Minibinder variants against a putative zinc ribbon domain-containing protein

The target was a putative zinc ribbon domain-containing protein.

Target sequence: MIFMENFENQKFCQSCAMPMTEELYGTNADGSKNDEYCIYCFKDGEFTSDMTMEEMMNFCIEKMVEVHPEMDKEEASKMMNEVFPMLKRWAKD

Starting binder sequence: SKYFMLIMYILMLFTEARETEFKSKEEGVKVVTEVANFALHYLDPEDRKFPRKMLREAKKVKSAKEAKAIILKILKYMLKKMKKKFPNQ

This is the structural model for those sequences.
């Protein structure tokens, strides 16, 4: 398994901010891969939930602190609040 | 911000390394080298002594588990340094 892909080419889910490897890409309506959203957020051309940005952000904060004990909730919250409004799903056109 | 994206990437690598069972010491040391080079690329010059030290420690490892511990030490160090740049208020 290769751990070190080029960081500059790393794709991040535009719904939940998580980094994606190719096996985690979402799917379009025609079954092709979508490299802007992960499979947990986007499947068959549709978002898998109708969560608000705030609801998704809070879910991701809790998941981050659960999975990564080296991060506390205040740190995760500050990071997510800065990033989420910039993601394609949540950004205002 | 690029620091958020870099922190998220580091956390992904940490999870993958923590959950990986390396087949051999040699496989683990190869990954130490890759992670150390990643650290050397993205850390500021004053912080580069630590990954270099970890490369020297990798030459002394006796097992895949020891190599894995070094990988996690490098990633924790990077996370610490990147978090200092991000949460500055």
């Amino acid at each position: 398994m290769i751990f070190m892909e080029n960081f500059e080419n790393q794709k991040f889910c535009q719904s939940c901010a998580m980094p994606m490897t190719e096996e985690l890409y979402g799917t379009n309506a025609d079954g092709s891969k979508n490299d802007e959203y992960c499979i947990y957020c986007f499947k068959d051309g549709e978002f898998t939930s109708d969560m608000t940005m705030e609801e998704m952000m809070n879910f991701c904060i809790e998941k981050m602190v659960e999975v990564h004990p080296e991060m506390d909730k205040e740190e995760a919250s500050k990071m997510m609040n800065e990033v989420f409004p910039m993601l394609k799903r949540w950004a205002k056109d | 911000s690029k620091y958020f994206m870099l922190i998220m990437y580091i956390l992904m690598l940490f999870t993958e390394a923590r959950e990986t069972e390396f087949k051999s010491k040699e496989e683990g040391v190869k990954v130490v080298t890759e992670v150390a080079n990643f650290a050397l690329h993205y850390l500021d010059p004053e912080d580069r002594k630590f990954p270099r030290k970890m490369l020297r420690e990798a030459k002394k490892v006796k097992s895949a588990k020891e190599a894995k511990a070094i990988i996690l030490k490098i990633l924790k160090y990077m996370l610490k340094k990147m978090k200092k740049k991000f949460p500055n208020q």

All structures and binding effects described here were predicted by computer, and none was measured.

Variant 1. E16K reversed a charge in the binder's first helix, where the glutamate had rested against target F3. The predicted outcome for engagement of the target was an improvement, and this variant became the running best. The lysine kept the F3 contact and added a hydrogen bond to that residue's backbone, which may have helped secure the target's N-terminal loop. Elsewhere, binder Y9, E27 and V35 gained contacts with target M4, M1 and F3, respectively, while binder T20 and F22 left F3 and binder L79 left target M71.

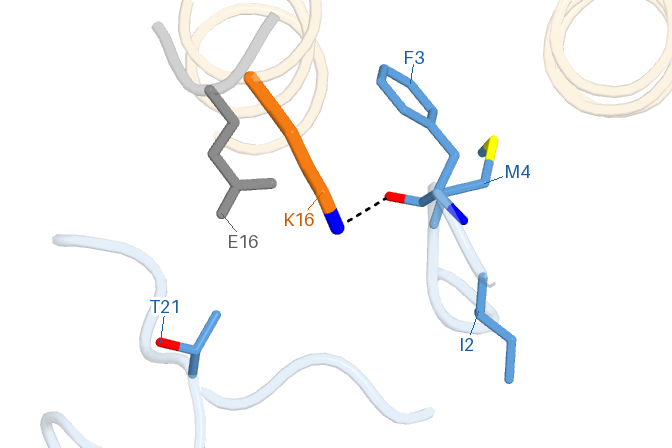
E16K beside target I2, F3, M4 and T21, with the old side chain in gray, the new one in orange and target residues in blue. In every panel, a dashed line is a polar contact in that particular model; the text goes by what most predictions agree on, which may be fewer bonds.

Variant 2. R18E replaced a helix 1 arginine that formed a salt bridge with target E70 in the running best. The prediction was that, if tested, it should come out behind, so R18 stayed. The glutamate only grazed target V67, and binder L79 also lost contact with E70. Exchanging an attractive charge pair for two nearby acids probably accounted for the loss.

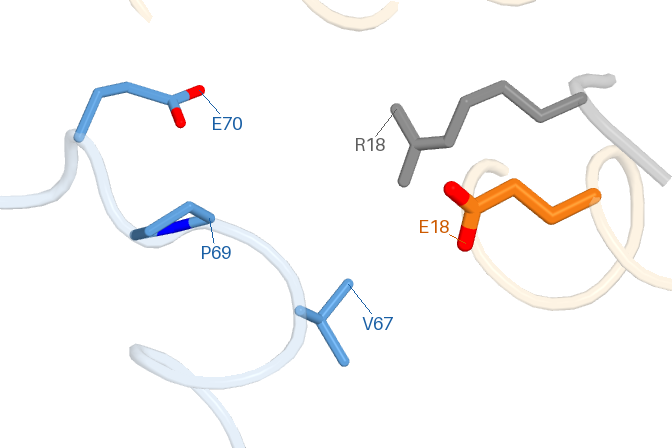
R18E with target V67, P69 and E70.

Variant 3. L11E put an acid in helix 1, where leucine had lain against target H68 and M71. Computed against the running best, the outcome was negative for binding, and the mutation was dropped. The glutamate hydrogen-bonded to H68 but lost M71. Although binder K2 gained target F7, binder F4 lost target A17, and binder F14 and R18 both lost target E70. A new hydrogen bond apparently could not repay the cost of placing a charge in a partly hydrophobic site.

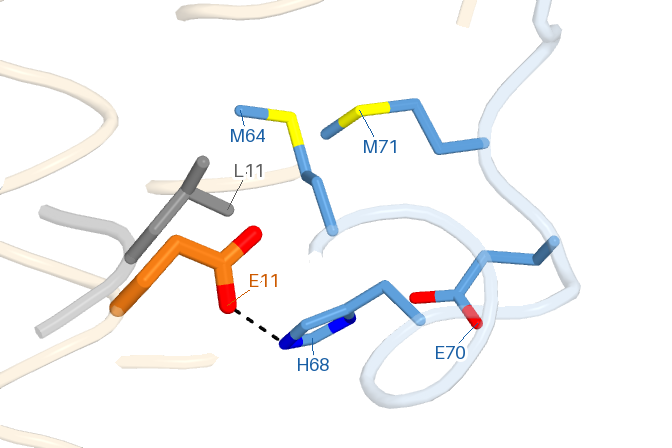
L11E among target M64, H68, E70 and M71.

Variant 4. K83H changed a helix 4 lysine that had hydrogen-bonded to the backbone of target E70, packed against target M71 and E75, and formed a salt bridge with E75. The mutation was predicted to destabilize the complex greatly and was not kept. Histidine retained only a faint contact with E75, and binder F14, R18 and L79 all lost their hold on E70. Being shorter and mostly uncharged, it probably could not span the same partners.

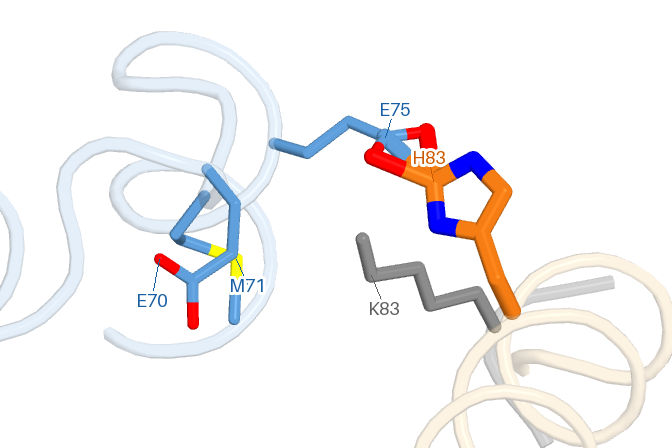
K83H alongside target E70, M71 and E75.

Variant 5. L6M exchanged one hydrophobic side chain for another in helix 1, where leucine had touched target F7. Against the running best, predicted binding was about equivalent, and L6 stayed. Methionine met the same aromatic ring, suggesting that either residue supplied enough nonpolar surface.

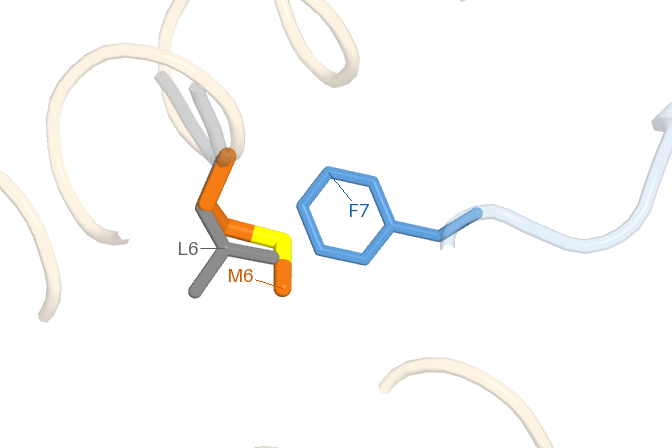
L6M next to target F7.

Variant 6. N88Y placed an aromatic ring at the end of helix 4, where asparagine had both packed against and hydrogen-bonded to target K78. The modelled outcome for target engagement was essentially no change, so N88 was retained. Tyrosine still lay against K78 but made no hydrogen bond, while binder L13 lost target F3 and binder F86 lost K78. The hydrogen bond may have been worth little, or the larger ring may have compensated for it.

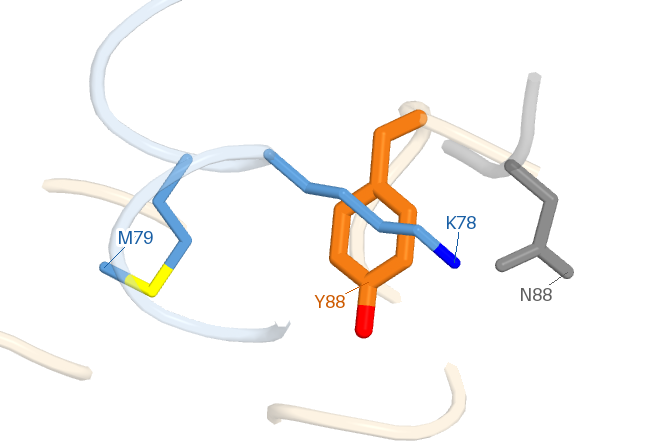
N88Y with target K78 and M79.

Variant 7. K16Q substituted a neutral amide for the helix 1 lysine that touched target F3 and hydrogen-bonded to its backbone. If tested, this variant would be expected to fall far behind the running best, which therefore kept K16. Glutamine merely brushed target F3 and T21. Binder Y9 lost target M4, binder A17 lost F3, and the salt bridge from binder R18 to target E70 disappeared. Since glutamine can also donate hydrogen bonds, lysine's advantage over both glutamine and glutamate probably lay in its reach, its positive charge or both.

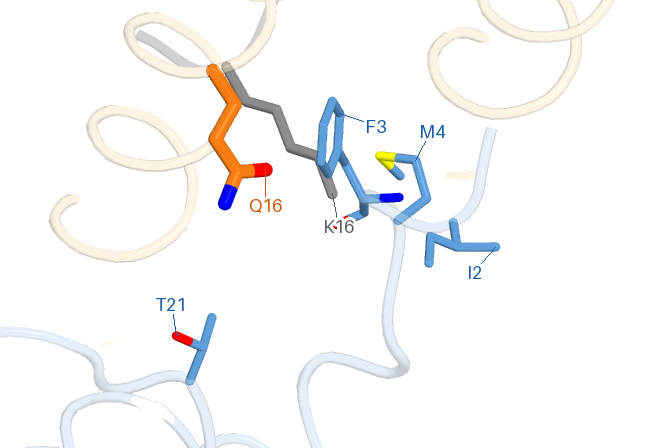
K16Q near target I2, F3, M4 and T21.

Variant 8. P87A replaced a helix 4 proline that made only glancing contact with target K78. The computed comparison with the running best was positive for binding, and P87A was carried forward alongside E16K. Alanine had no persistent target contact, so direct interactions did not explain the gain. Proline lacks the backbone amide hydrogen used in helical bonding, and removing it may have steadied the end of the helix.

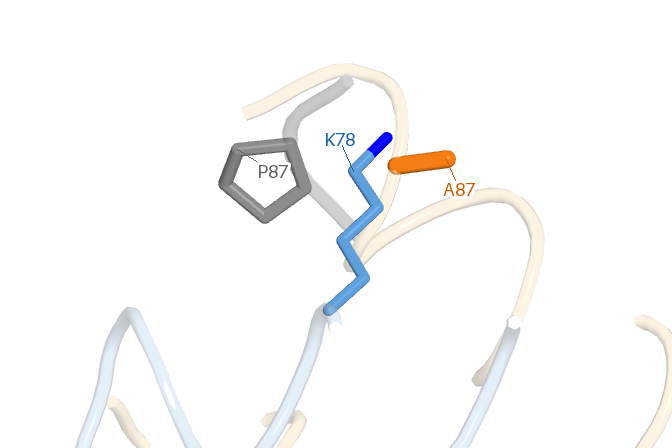
P87A shown with target K78.

Variant 9. F14I exchanged a helix 1 aromatic ring, which had leaned on target E70, for a smaller, branched side chain. The mutation was predicted to stabilize the complex and joined E16K/P87A in the running best. Isoleucine still touched E70, while binder M8 lost target F12. These contacts offered no clear explanation, although the smaller residue may have fitted more comfortably beside the target loop.

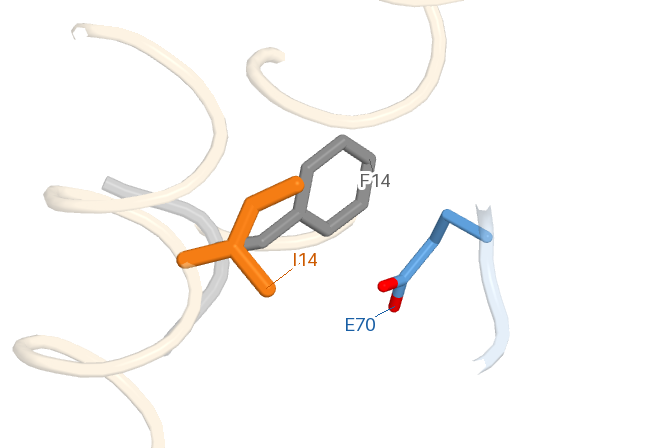
F14I beside target E70.

Variant 10. K83M removed the charge from the helix 4 lysine that engaged the target's E70 backbone, M71 and E75. Predicted binding was weaker than for the running best, so K83 stayed. Methionine packed against target M71, E75 and M79 but formed neither the hydrogen bond nor the salt bridge. Together with the larger loss for histidine on an earlier background, this suggested that a long, flexible chain did part of lysine's job and the charged tip did the rest.

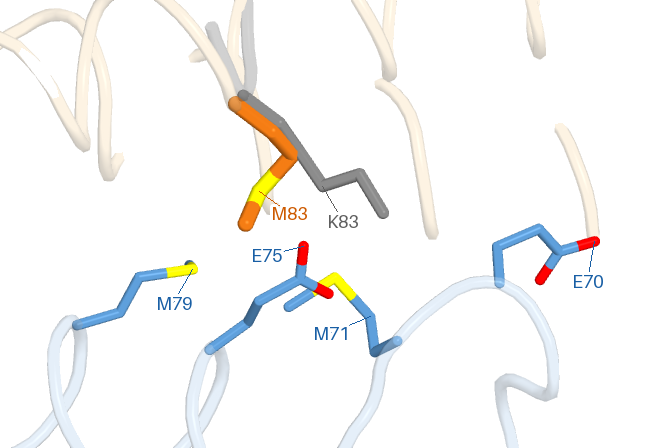
K83M among target E70, M71, E75 and M79.

Variant 11. H41K altered a helix 2 position that had no lasting contact with the target. Its predicted effect on engagement was negligible, and it was not adopted. The lysine only skimmed target E8. Bringing opposite charges near each other was apparently insufficient without a well-formed salt bridge.

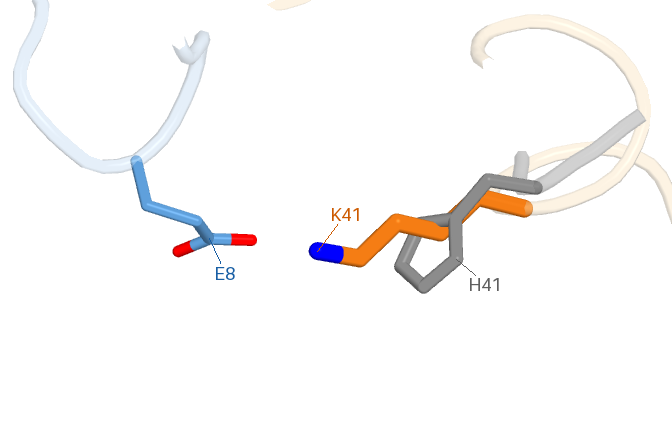
H41K shown with target E8.

Variant 12. I7M put an unbranched side chain in helix 1, where isoleucine had sat against target M79. In a test, it would be expected to come out roughly level with the running best, so I7 remained. Methionine preserved that contact, while binder M8 gained M79 and binder F38 gained target F7. The extra packing may have been too marginal to matter, or offset by the cost of ordering a more flexible side chain.

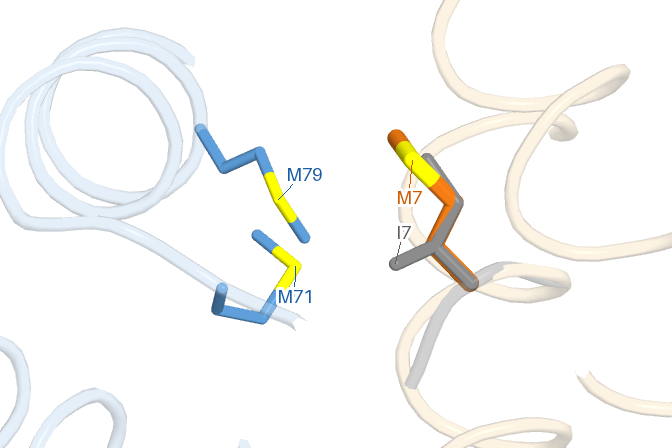
I7M near target M71 and M79.

Variant 13. L79V shortened a helix 4 side chain that had rested on target E70. Computed against the running best, the outcome was about flat for binding, and leucine was kept. Valine scarcely reached E70, which suggested that this particular contact contributed little.

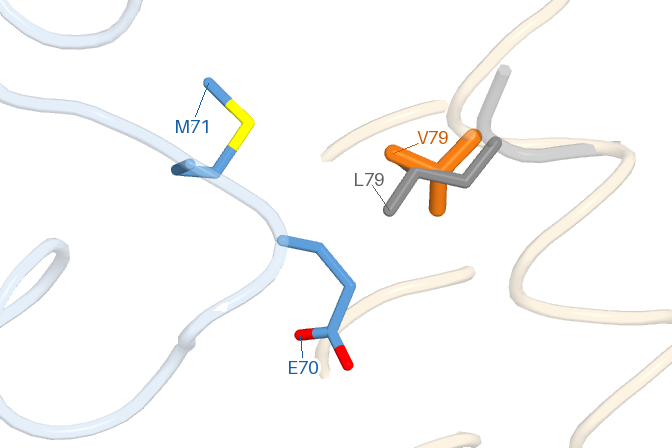
L79V with target E70 and M71.

Variant 14. E27S replaced a helix 2 glutamate that had touched target M1 with a small, neutral residue. The mutation left the predicted stability of the complex much as it was and was not carried forward. Serine had no sustained target contact, and binder T20 also lost M1, while binder F22 gained target F3. The target's first residue seemed dispensable as an anchor, although the F3 contact might have compensated.

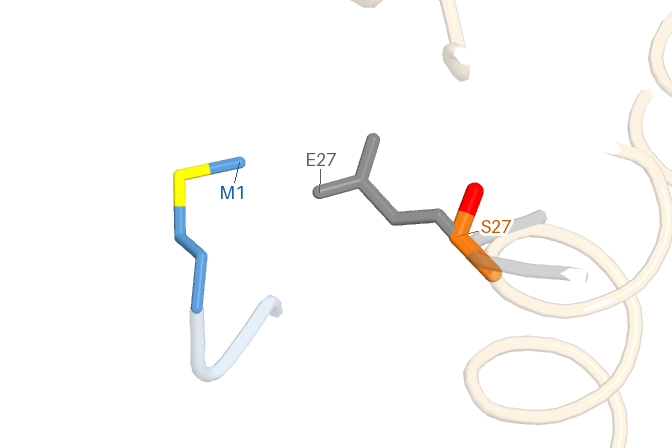
E27S shown with target M1.

Variant 15. E34P introduced proline into helix 2, where glutamate had lain against target M4. Modelled binding was roughly equivalent to that of the running best, which kept E34. Proline maintained the M4 contact, and binder F38 gained target F7. The acidic group thus appeared unnecessary, and any helical strain from proline did not show in the outcome.

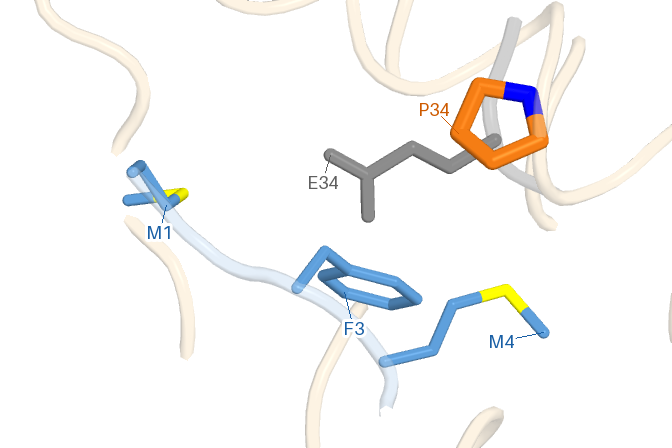
E34P near target M1, F3 and M4.

Variant 16. A87S added a hydroxyl to the helix 4 alanine, which lightly brushed target K78 in the running best. The predicted outcome for engagement was no appreciable change, and alanine stayed. Serine made no consistent target contact. Its parity with alanine fitted the idea that the earlier gain at this position came from removing proline.

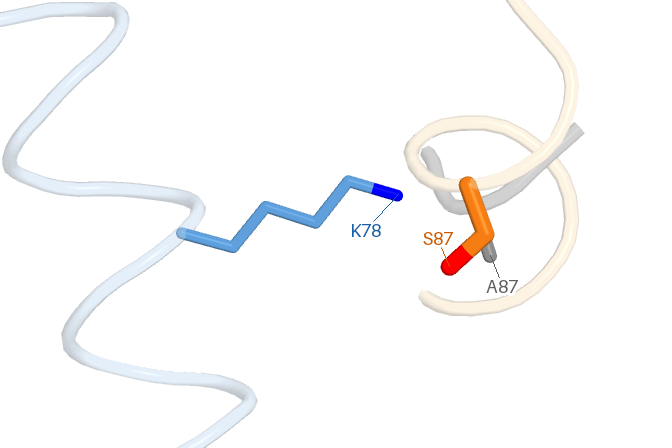
A87S shown with target K78.

Variant 17. E27D shortened the helix 2 glutamate that touched target M1 while preserving its charge. If tested, it would be expected to finish about level with the running best, so it was not adopted. Aspartate, like serine, had no stable contact with the target. Both substitutions gave up M1 without evident cost, suggesting that this contact was peripheral.

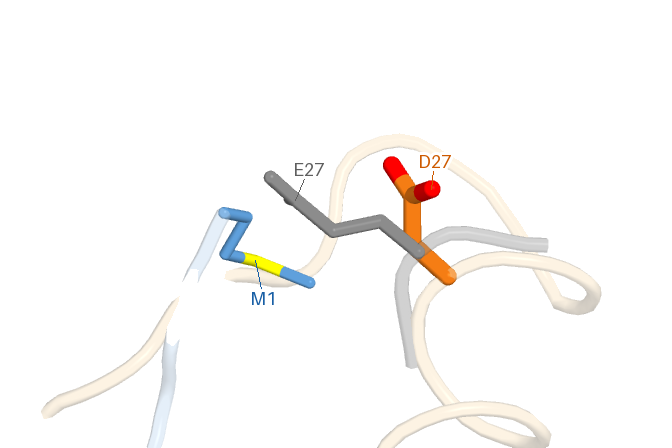
E27D shown with target M1.

The best design overall was E16K/P87A/F14I. It was predicted to bind far better than the starting design, and its interface was modelled with confidence.

Final binder sequence: SKYFMLIMYILMLITKARETEFKSKEEGVKVVTEVANFALHYLDPEDRKFPRKMLREAKKVKSAKEAKAIILKILKYMLKKMKKKFANQ

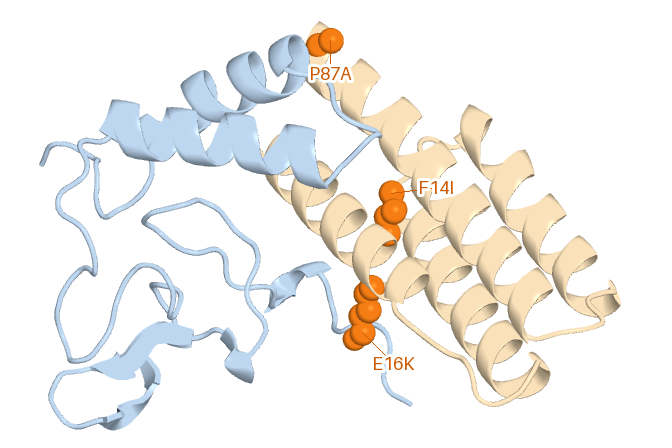
The whole final complex, with the target in pale blue, the binder in pale orange and the side chains changed by E16K/P87A/F14I as orange spheres.

For this target, the predictions favored a largely hydrophobic binder face supported by long, positively charged side chains. Helix 1 supplied much of that face: binder F4, I7, M8, L11 and M12 covered target A17, P19, M64, H68, M71, M79, M80 and V83. Binder M5, L6, Y9 and L13, helped by V31, V35, F38 and Y42 in helix 2, gathered around target F3, M4 and F7. The two tyrosines also made hydrogen bonds, Y9 to the backbone of target E5 and Y42 to target E8. Most of these positions were never mutated, so their roles were inferred from the structures alone.

The clearest predicted preferences were for binder K16 at the backbone of target F3, binder R18 paired with target E70, and binder K83 linking the E70 backbone to target E75. The predictions also favored nonpolar leucine at binder position 11, isoleucine over phenylalanine at 14, and a small residue, alanine or serine, in place of proline at 87. They argued against glutamate at binder positions 11, 16 and 18, and against trading either key lysine for a shorter or neutral side chain. The substitutions tried at binder positions 6, 7, 27, 34, 41, 79 and 88 made little difference to predicted binding, which made those the likeliest places to tolerate variation.